Substitutions in an antibody Fv against cytochrome c oxidase subunit 2

The target was cytochrome c oxidase subunit 2 from Alicyclobacillus, possibly a single domain of it.

Target sequence: MKWLWLGVAAAAGLAAGCGAASSGGNTAPPADAVKVNVEASNWKWTIDKTTFKVGQPIDFRVRATEGAHGFSIAGTNINQTVAQGQDPVDVVWKPDKPGTYTIQCDVYCGTGHGSMQTQITVTP

Starting Fv, with each chain numbered sequentially: VH: QVQLVQSGAEVKKPGASVKVSCKASGYTFTKYTINWVRQAPGQGLEWMGDIYTFVDYAQYDKKFQGRVTMTRDTSISTAYMELSRLRSDDTAVYYCARFPVRADYPKGLDVWGQGTTVTVSS VL: DIQMTQSPSFLSASVGDRVTITCRASQGISSYLAWYQQKPEKAPKRLIYAASSLASGVPSRFSGSGSGTEFTLTISSLQPEDFATYYCQQYFDVFFTFGQGTKLEIK

Here is the predicted structure of the unmutated complex.
Amino acid sequence: MKWLWLGVAAAAGLAAGCGAASSGGNTAPPADAVKVNVEASNWKWTIDKTTFKVGQPIDFRVRATEGAHGFSIAGTNINQTVAQGQDPVDVVWKPDKPGTYTIQCDVYCGTGHGSMQTQITVTP
Amino acid sequence: QVQLVQSGAEVKKPGASVKVSCKASGYTFTKYTINWVRQAPGQGLEWMGDIYTFVDYAQYDKKFQGRVTMTRDTSISTAYMELSRLRSDDTAVYYCARFPVRADYPKGLDVWGQGTTVTVSS
Amino acid sequence: DIQMTQSPSFLSASVGDRVTITCRASQGISSYLAWYQQKPEKAPKRLIYAASSLASGVPSRFSGSGSGTEFTLTISSLQPEDFATYYCQQYFDVFFTFGQGTKLEIK
Repeated sequence: MKWLWLGVAAAAGLAAGCGAASSGGNTAPPADAVKVNVEASNWKWTIDKTTFKVGQPIDFRVRATEGAHGFSIAGTNINQTVAQGQDPVDVVWKPDKPGTYTIQCDVYCGTGHGSMQTQITVTP
Repeated sequence: QVQLVQSGAEVKKPGASVKVSCKASGYTFTKYTINWVRQAPGQGLEWMGDIYTFVDYAQYDKKFQGRVTMTRDTSISTAYMELSRLRSDDTAVYYCARFPVRADYPKGLDVWGQGTTVTVSS
Repeated sequence: DIQMTQSPSFLSASVGDRVTITCRASQGISSYLAWYQQKPEKAPKRLIYAASSLASGVPSRFSGSGSGTEFTLTISSLQPEDFATYYCQQYFDVFFTFGQGTKLEIK
């Protein structure tokens, strides 16, 4: 894609909100989104809810306690960078297919980078 | 052409601060960190720290913690290193170098700036 | 911190010689090691990354090997332009460290 920025964008327009250096939460979470805290440490993802229903919007609140990381859901275009000392970022996702999804790090973050992943489940 | 171009030489007195710039061109600035490495006369390479470009996050070697600040301005693809409370043993050539963080496998420091000589003398 | 120790610190050799420089890490670093060449008053130039991968534009007489804690840079037939100082560097940890350097001089 492209839009966005590296993507990232601004007001008025569609894409501007995904600015290069800033957090990525580009839309206000839907009122019915399930709120989920996500924490990156060196080198794991800690997530307080890991099972969801297809079609249910999810508001991941992502933060890092250690280092810098990239919150990514494999097979989707969800990607959000976070670093320690910054406020949590809302990342909204509405899964349209059931399955097991891998949350992984897509920013090199040191020795545990290759094993820094966990799974979530979306049920029908 | 990929390059990192640094600011010019500096002469400073003990106790002062120095701020060196490193301007990137020819590549996507936000796909790499910028690392700072110094070399005192006749000595080896010494890593000082790095700054991430896509988030405002820096890491410093403990030798420099409390005296060094690394920042960046993504609108002009430029990184900065500021070293405070200078001493005569901070006399060195200061290099910036990039490190890929959004690649499947990291490939070391592939592009280096030309170096900035900082001389600290009474 | 991960200490990187190079040997030898100085090496004197003739054009055409086969030269070997070693680098030892104080703990396992897998293959996250690079070799750099530095000529006087110039910035370092990357020769090898990932312990054994040759960087683009580097002559094939340069090669790297090793993993874990022991690493080797080899120049198979020394050329006049190869007289320089060589550094190894680990990037296994997010805090990088360099070896102390090996100065290669013409005999």

All structures and binding outcomes described here were computed by a model, and none was measured.

The first mutant combined heavy P106A with light D93K, and its predicted binding was weaker than that of the starting design. Heavy P106, in CDR-H3, had rested against target Y108, while light D93, in CDR-L3, had only grazed target T111. The mutant could not be placed on the target with confidence. Either the loss of the proline ring or the charge reversal might have been responsible, and the starting design remained the incumbent, the best design so far.

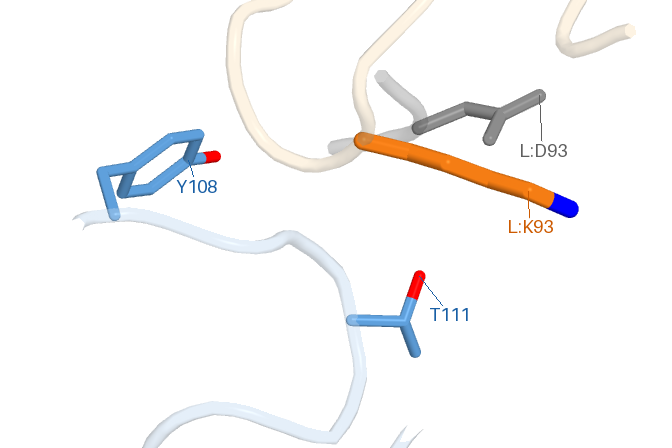
Light D93K is shown with target Y108 and T111, with the old side chain in gray, the new one in orange and target residues in blue. Here and below, any dashes link polar atoms that lie close in one sampled model; the discussion ignores those that don't recur across predictions.

Heavy R102E was disfavored by the calculation. This CDR-H3 arginine had brushed target N79, T81, D106 and V107, whereas the glutamate version had no reliable binding position. An acid placed near target D106 may have been repelled where a positive charge had been welcome.

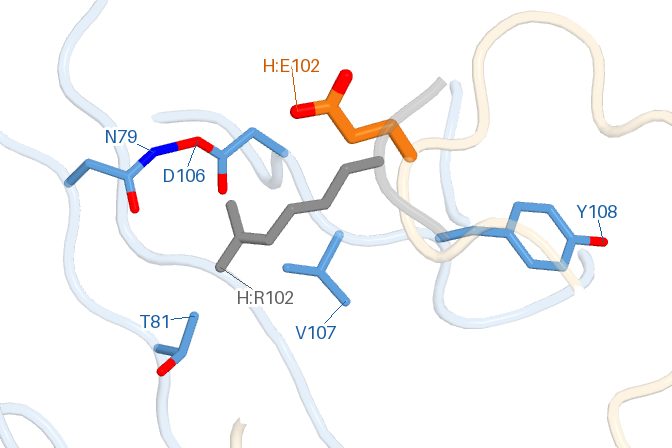
Heavy R102E is overlaid on the earlier design's pose, beside target N79, T81, D106, V107 and Y108.

With heavy Y52N and Y57R together, predicted affinity was much lower. Both CDR-H2 tyrosines had touched target A68, and heavy Y57 had also covered target G67, A83 and Q84, forming a hydrogen bond to Q84. No dependable complex emerged for the mutant. Glycine and alanine offer a shallow surface on which a ring can lie, and the polar replacements probably covered it poorly.

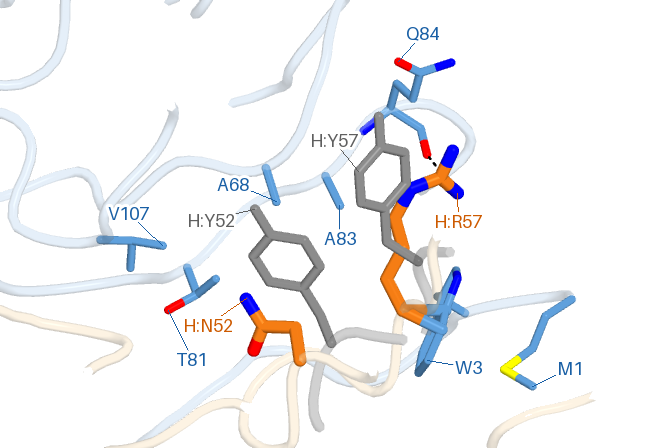
Heavy Y52N and Y57R appear with target residues including A68, T81, A83, Q84 and V107.

Light V94W was predicted to diminish binding sharply. The CDR-L3 valine had sat just within reach of target C109 and G110, and with tryptophan there the model found no convincing arrangement. The indole may have been too bulky, since a faint contact need not mean that there is room to spare.

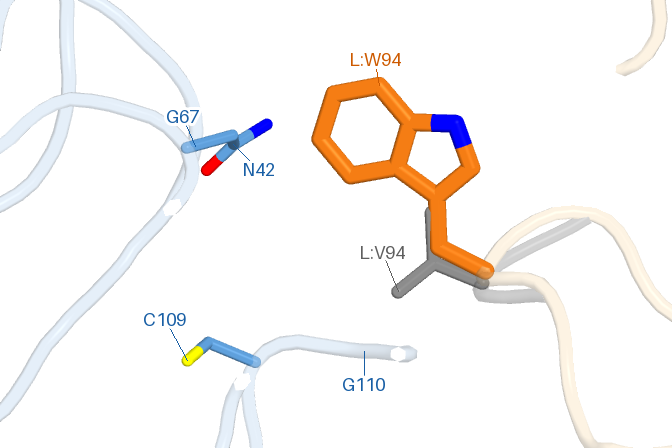
Light V94W is superimposed on the earlier design's pose, near target N42, G67, C109 and G110.

A mutant carrying heavy Y52L and Y57S was far less likely to bind, by the model. The tyrosine contacts with target G67, A68, A83 and Q84 gave way to an uncertain pose. Leucine kept heavy position 52 hydrophobic, but that apparently was not enough with a small serine at 57.

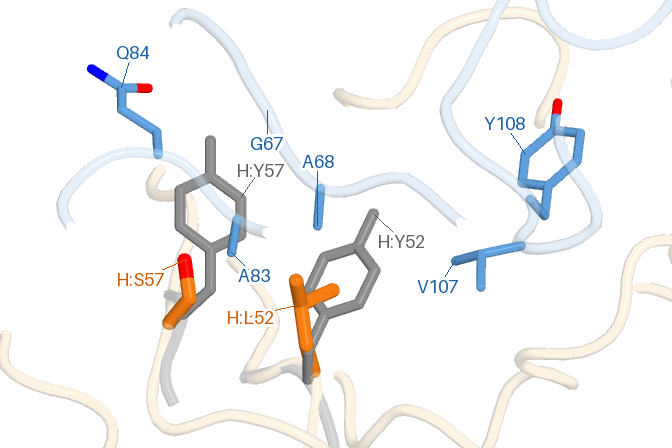
Heavy Y52L and Y57S are drawn with target G67, A68, A83, Q84, V107 and Y108.

Pairing heavy Y57E with heavy V101Y made predicted binding much weaker. The first substitution removed the ring from the patch around target A68. The second enlarged a CDR-H3 residue whose backbone had been hydrogen bonded to that of target Y108. Such a bond needs no particular side chain, although a large one could displace it. The mutant's placement was unreliable, and the two effects could not be separated.

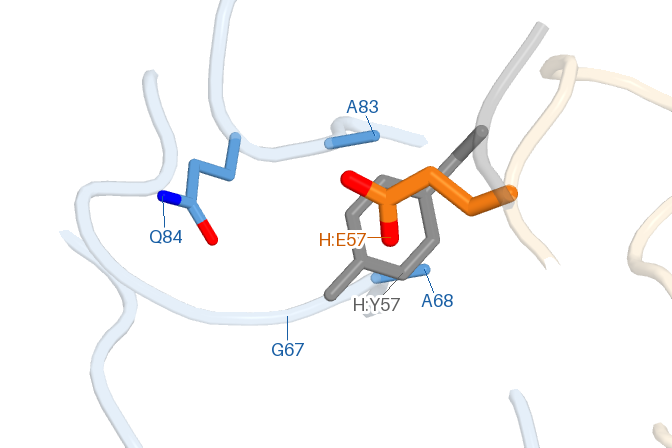
Heavy Y57E is shown beside target G67, A68, A83 and Q84.

Heavy Y105D was favored by the calculation and became the incumbent. Neither tyrosine nor aspartate at this CDR-H3 position held a lasting contact with the target. Elsewhere, heavy V101 gained packing against target V107 and light D93 against target T111, while heavy P106 lost its packing with target Y108. The benefit therefore seemed indirect, perhaps arising from a change in how the loop sat.

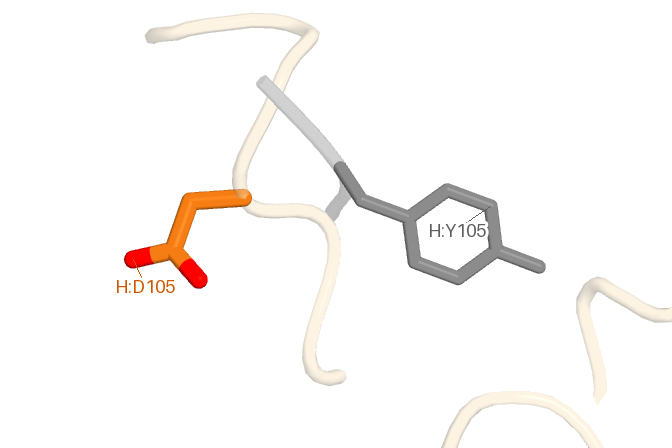
Heavy Y105D is shown with the earlier binder overlaid on the mutant's pose and no target residue near enough to draw.

On this background, heavy Y57I gave a much lower predicted affinity. The tyrosine had still spanned target G67, A68, A83 and Q84, but the isoleucine mutant could not be positioned reliably. This single substitution isolated heavy position 57 and suggested that a branched hydrophobic side chain could not stand in for the broad, flat tyrosine.

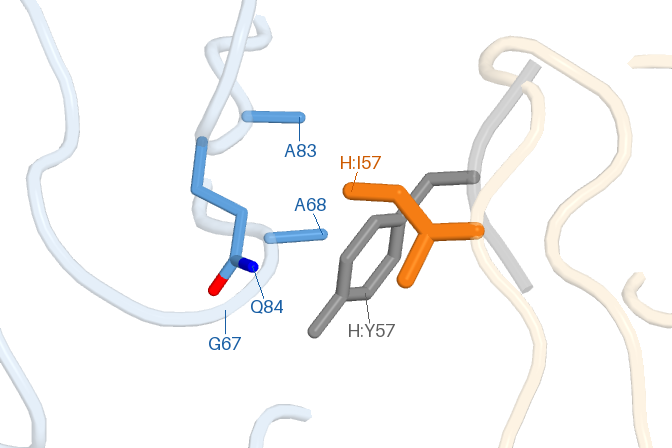
Heavy Y57I appears with target G67, A68, A83 and Q84.

Heavy F99M with light F96L was predicted to boost binding, and both substitutions joined heavy Y105D in the incumbent. Heavy F99 had touched target Y108 in the starting design, but neither position had a persistent target contact just before or after this change. Replacing two rings with more flexible side chains might have eased packing between CDR-H3 and CDR-L3. The contacts did not explain the gain, and neither substitution was tested alone.

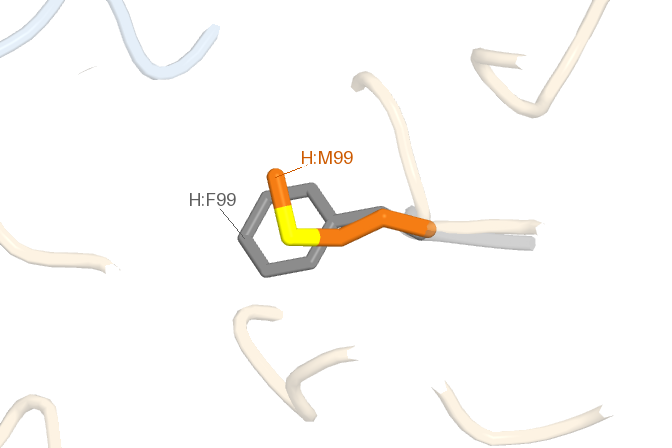
Heavy F99M is shown with no target residue close enough to include.

Predicted binding was much stronger with heavy P100V, which was also carried forward. Like the proline, the valine made no consistent contact with the target. New packing appeared between heavy V55 and target V82, heavy V101 and target Y108, and heavy R102 and target T81. In exchange, heavy V101 gave up packing with target V107, and target D106 lost its salt bridge to heavy R102 and its packing with heavy A103. Proline restricts the backbone, so its removal plausibly let CDR-H3 settle into a better overall fit.

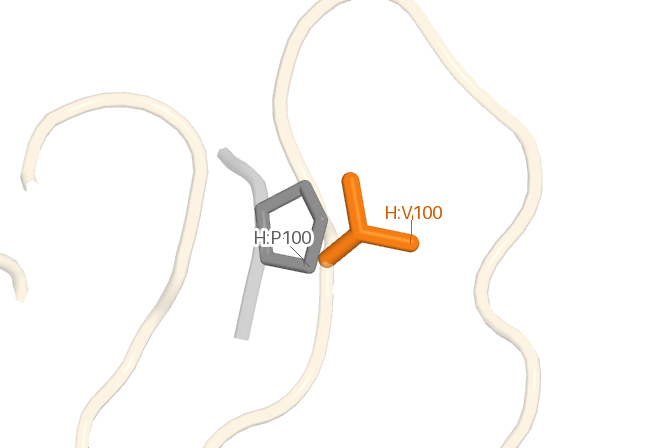
Heavy P100V is shown without target residues, none being within drawing range.

The combination of heavy Y52F and light V94N was strongly disfavored by the calculation. Phenylalanine preserved the contact with target A68. At light position 94, valine's packing against target C109 was exchanged for a hydrogen bond from asparagine to the backbone of target G110, and heavy R102 lost its packing with target T81. A polar group must shed water to enter an interface, and the new bond may not have repaid that cost.

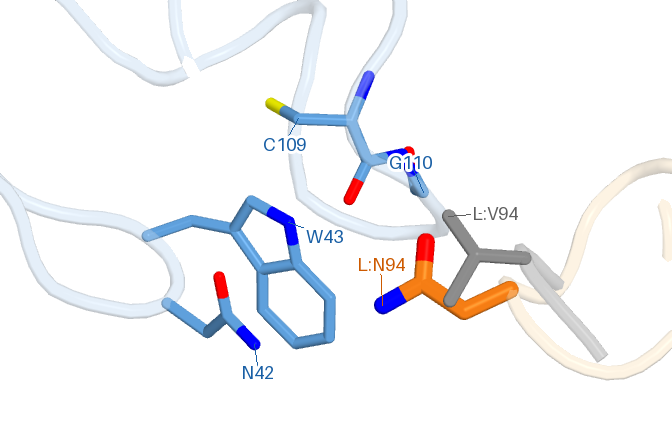
Light V94N is drawn among target N42, W43, C109 and G110.

Heavy Y57V left the Fv much less likely to bind, by the model. In the incumbent, the tyrosine lay across target G67, A68, A83 and Q84 and hydrogen bonded to Q84. Valine yielded no trustworthy complex, presumably because, like isoleucine, it lacked the reach, flat face and hydroxyl of tyrosine.

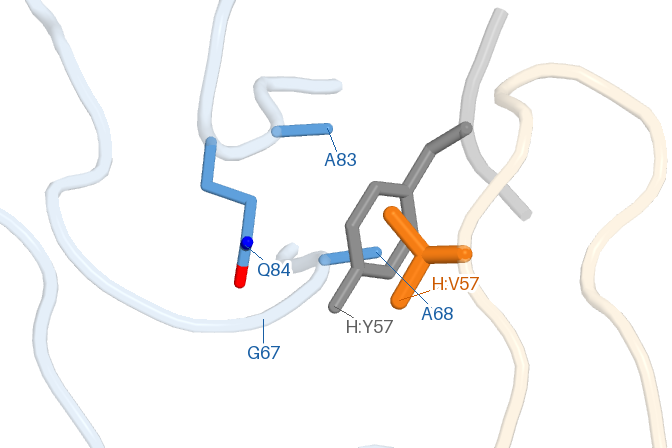
Heavy Y57V is shown next to target G67, A68, A83 and Q84.

For heavy Y52F alone, predicted affinity was lower. The ring still met target A68, but packing was lost between heavy V55 and target V82 and between heavy R102 and target T81. The hydroxyl may have helped position the neighboring loops, although it had shown no hydrogen bond to the target. The penalty was smaller than when light V94N was also present, implying that the asparagine had added a cost of its own.

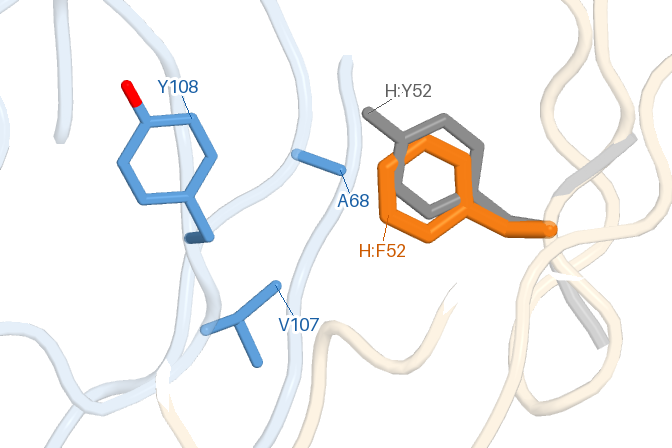
Heavy Y52F appears with target A68, V107 and Y108.

Heavy V55I with heavy D56P left predicted binding about the same, and the incumbent was retained. Isoleucine kept the contacts with target V82 and A83 but traded target T81 for Q86. Proline only skimmed target Q86, to which the backbone of heavy D56 had been hydrogen bonded, and heavy R102 no longer packed against target T81. Gains and losses may have cancelled, or these contacts may have mattered little.

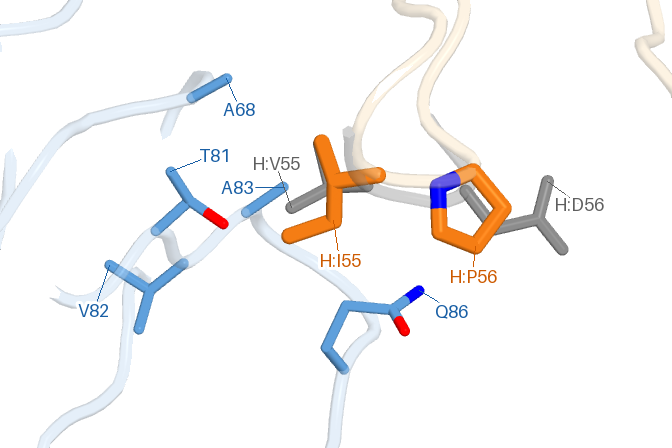
Heavy V55I and D56P are shown with target A68, T81, V82, A83 and Q86.

The best design overall carried heavy F99M, P100V and Y105D together with light F96L. Its predicted binding was much stronger than that of the starting Fv, and its interface was modelled with confidence.

Final sequence: VH: QVQLVQSGAEVKKPGASVKVSCKASGYTFTKYTINWVRQAPGQGLEWMGDIYTFVDYAQYDKKFQGRVTMTRDTSISTAYMELSRLRSDDTAVYYCARMVVRADDPKGLDVWGQGTTVTVSS VL: DIQMTQSPSFLSASVGDRVTITCRASQGISSYLAWYQQKPEKAPKRLIYAASSLASGVPSRFSGSGSGTEFTLTISSLQPEDFATYYCQQYFDVFLTFGQGTKLEIK

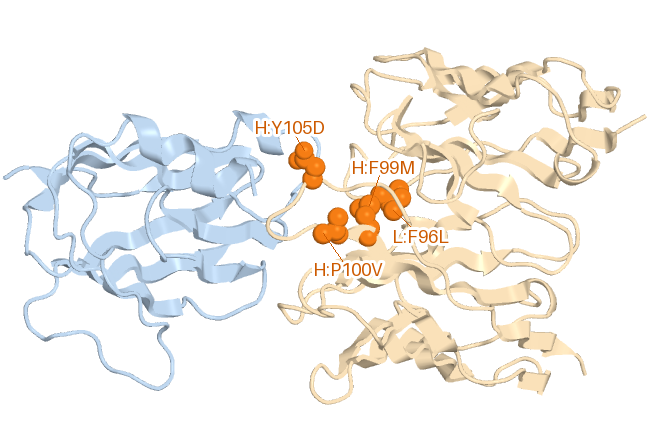
The whole final complex is shown with the target in pale blue, the binder in pale orange and the side chains that differ from the start as orange spheres.

The predictions favored a binder that held two parts of this target. On the patch formed by target G67, A68, A83 and Q84, they favored tyrosines at heavy 52 and 57. Hydrophobic heavy F54 and V55 extended that contact over target T81, V82 and V107, and the backbone of heavy D56 bonded to target Q86. On the target loop from D106 to T111, target Y108 was surrounded by heavy V101, light Y32 and heavy P106, whose packing had returned in the final model. Heavy V101, heavy A103 and light F92 fastened this loop through backbone hydrogen bonds. Nearby, the calculation preferred arginine to glutamate at heavy 102, and a small hydrophobic valine at light 94 against target C109.

The predictions argued against replacing heavy Y57, removing the hydroxyl of heavy Y52, putting an acid at heavy 102, or combining heavy P106A with light D93K. They also disfavored a bulky side chain at light 94, and probably a polar one. What they rewarded was keeping the contacting side chains while changing residues that had no stable hold on the target: aspartate at heavy 105, methionine at heavy 99 paired with leucine at light 96, and above all valine in place of proline at heavy 100.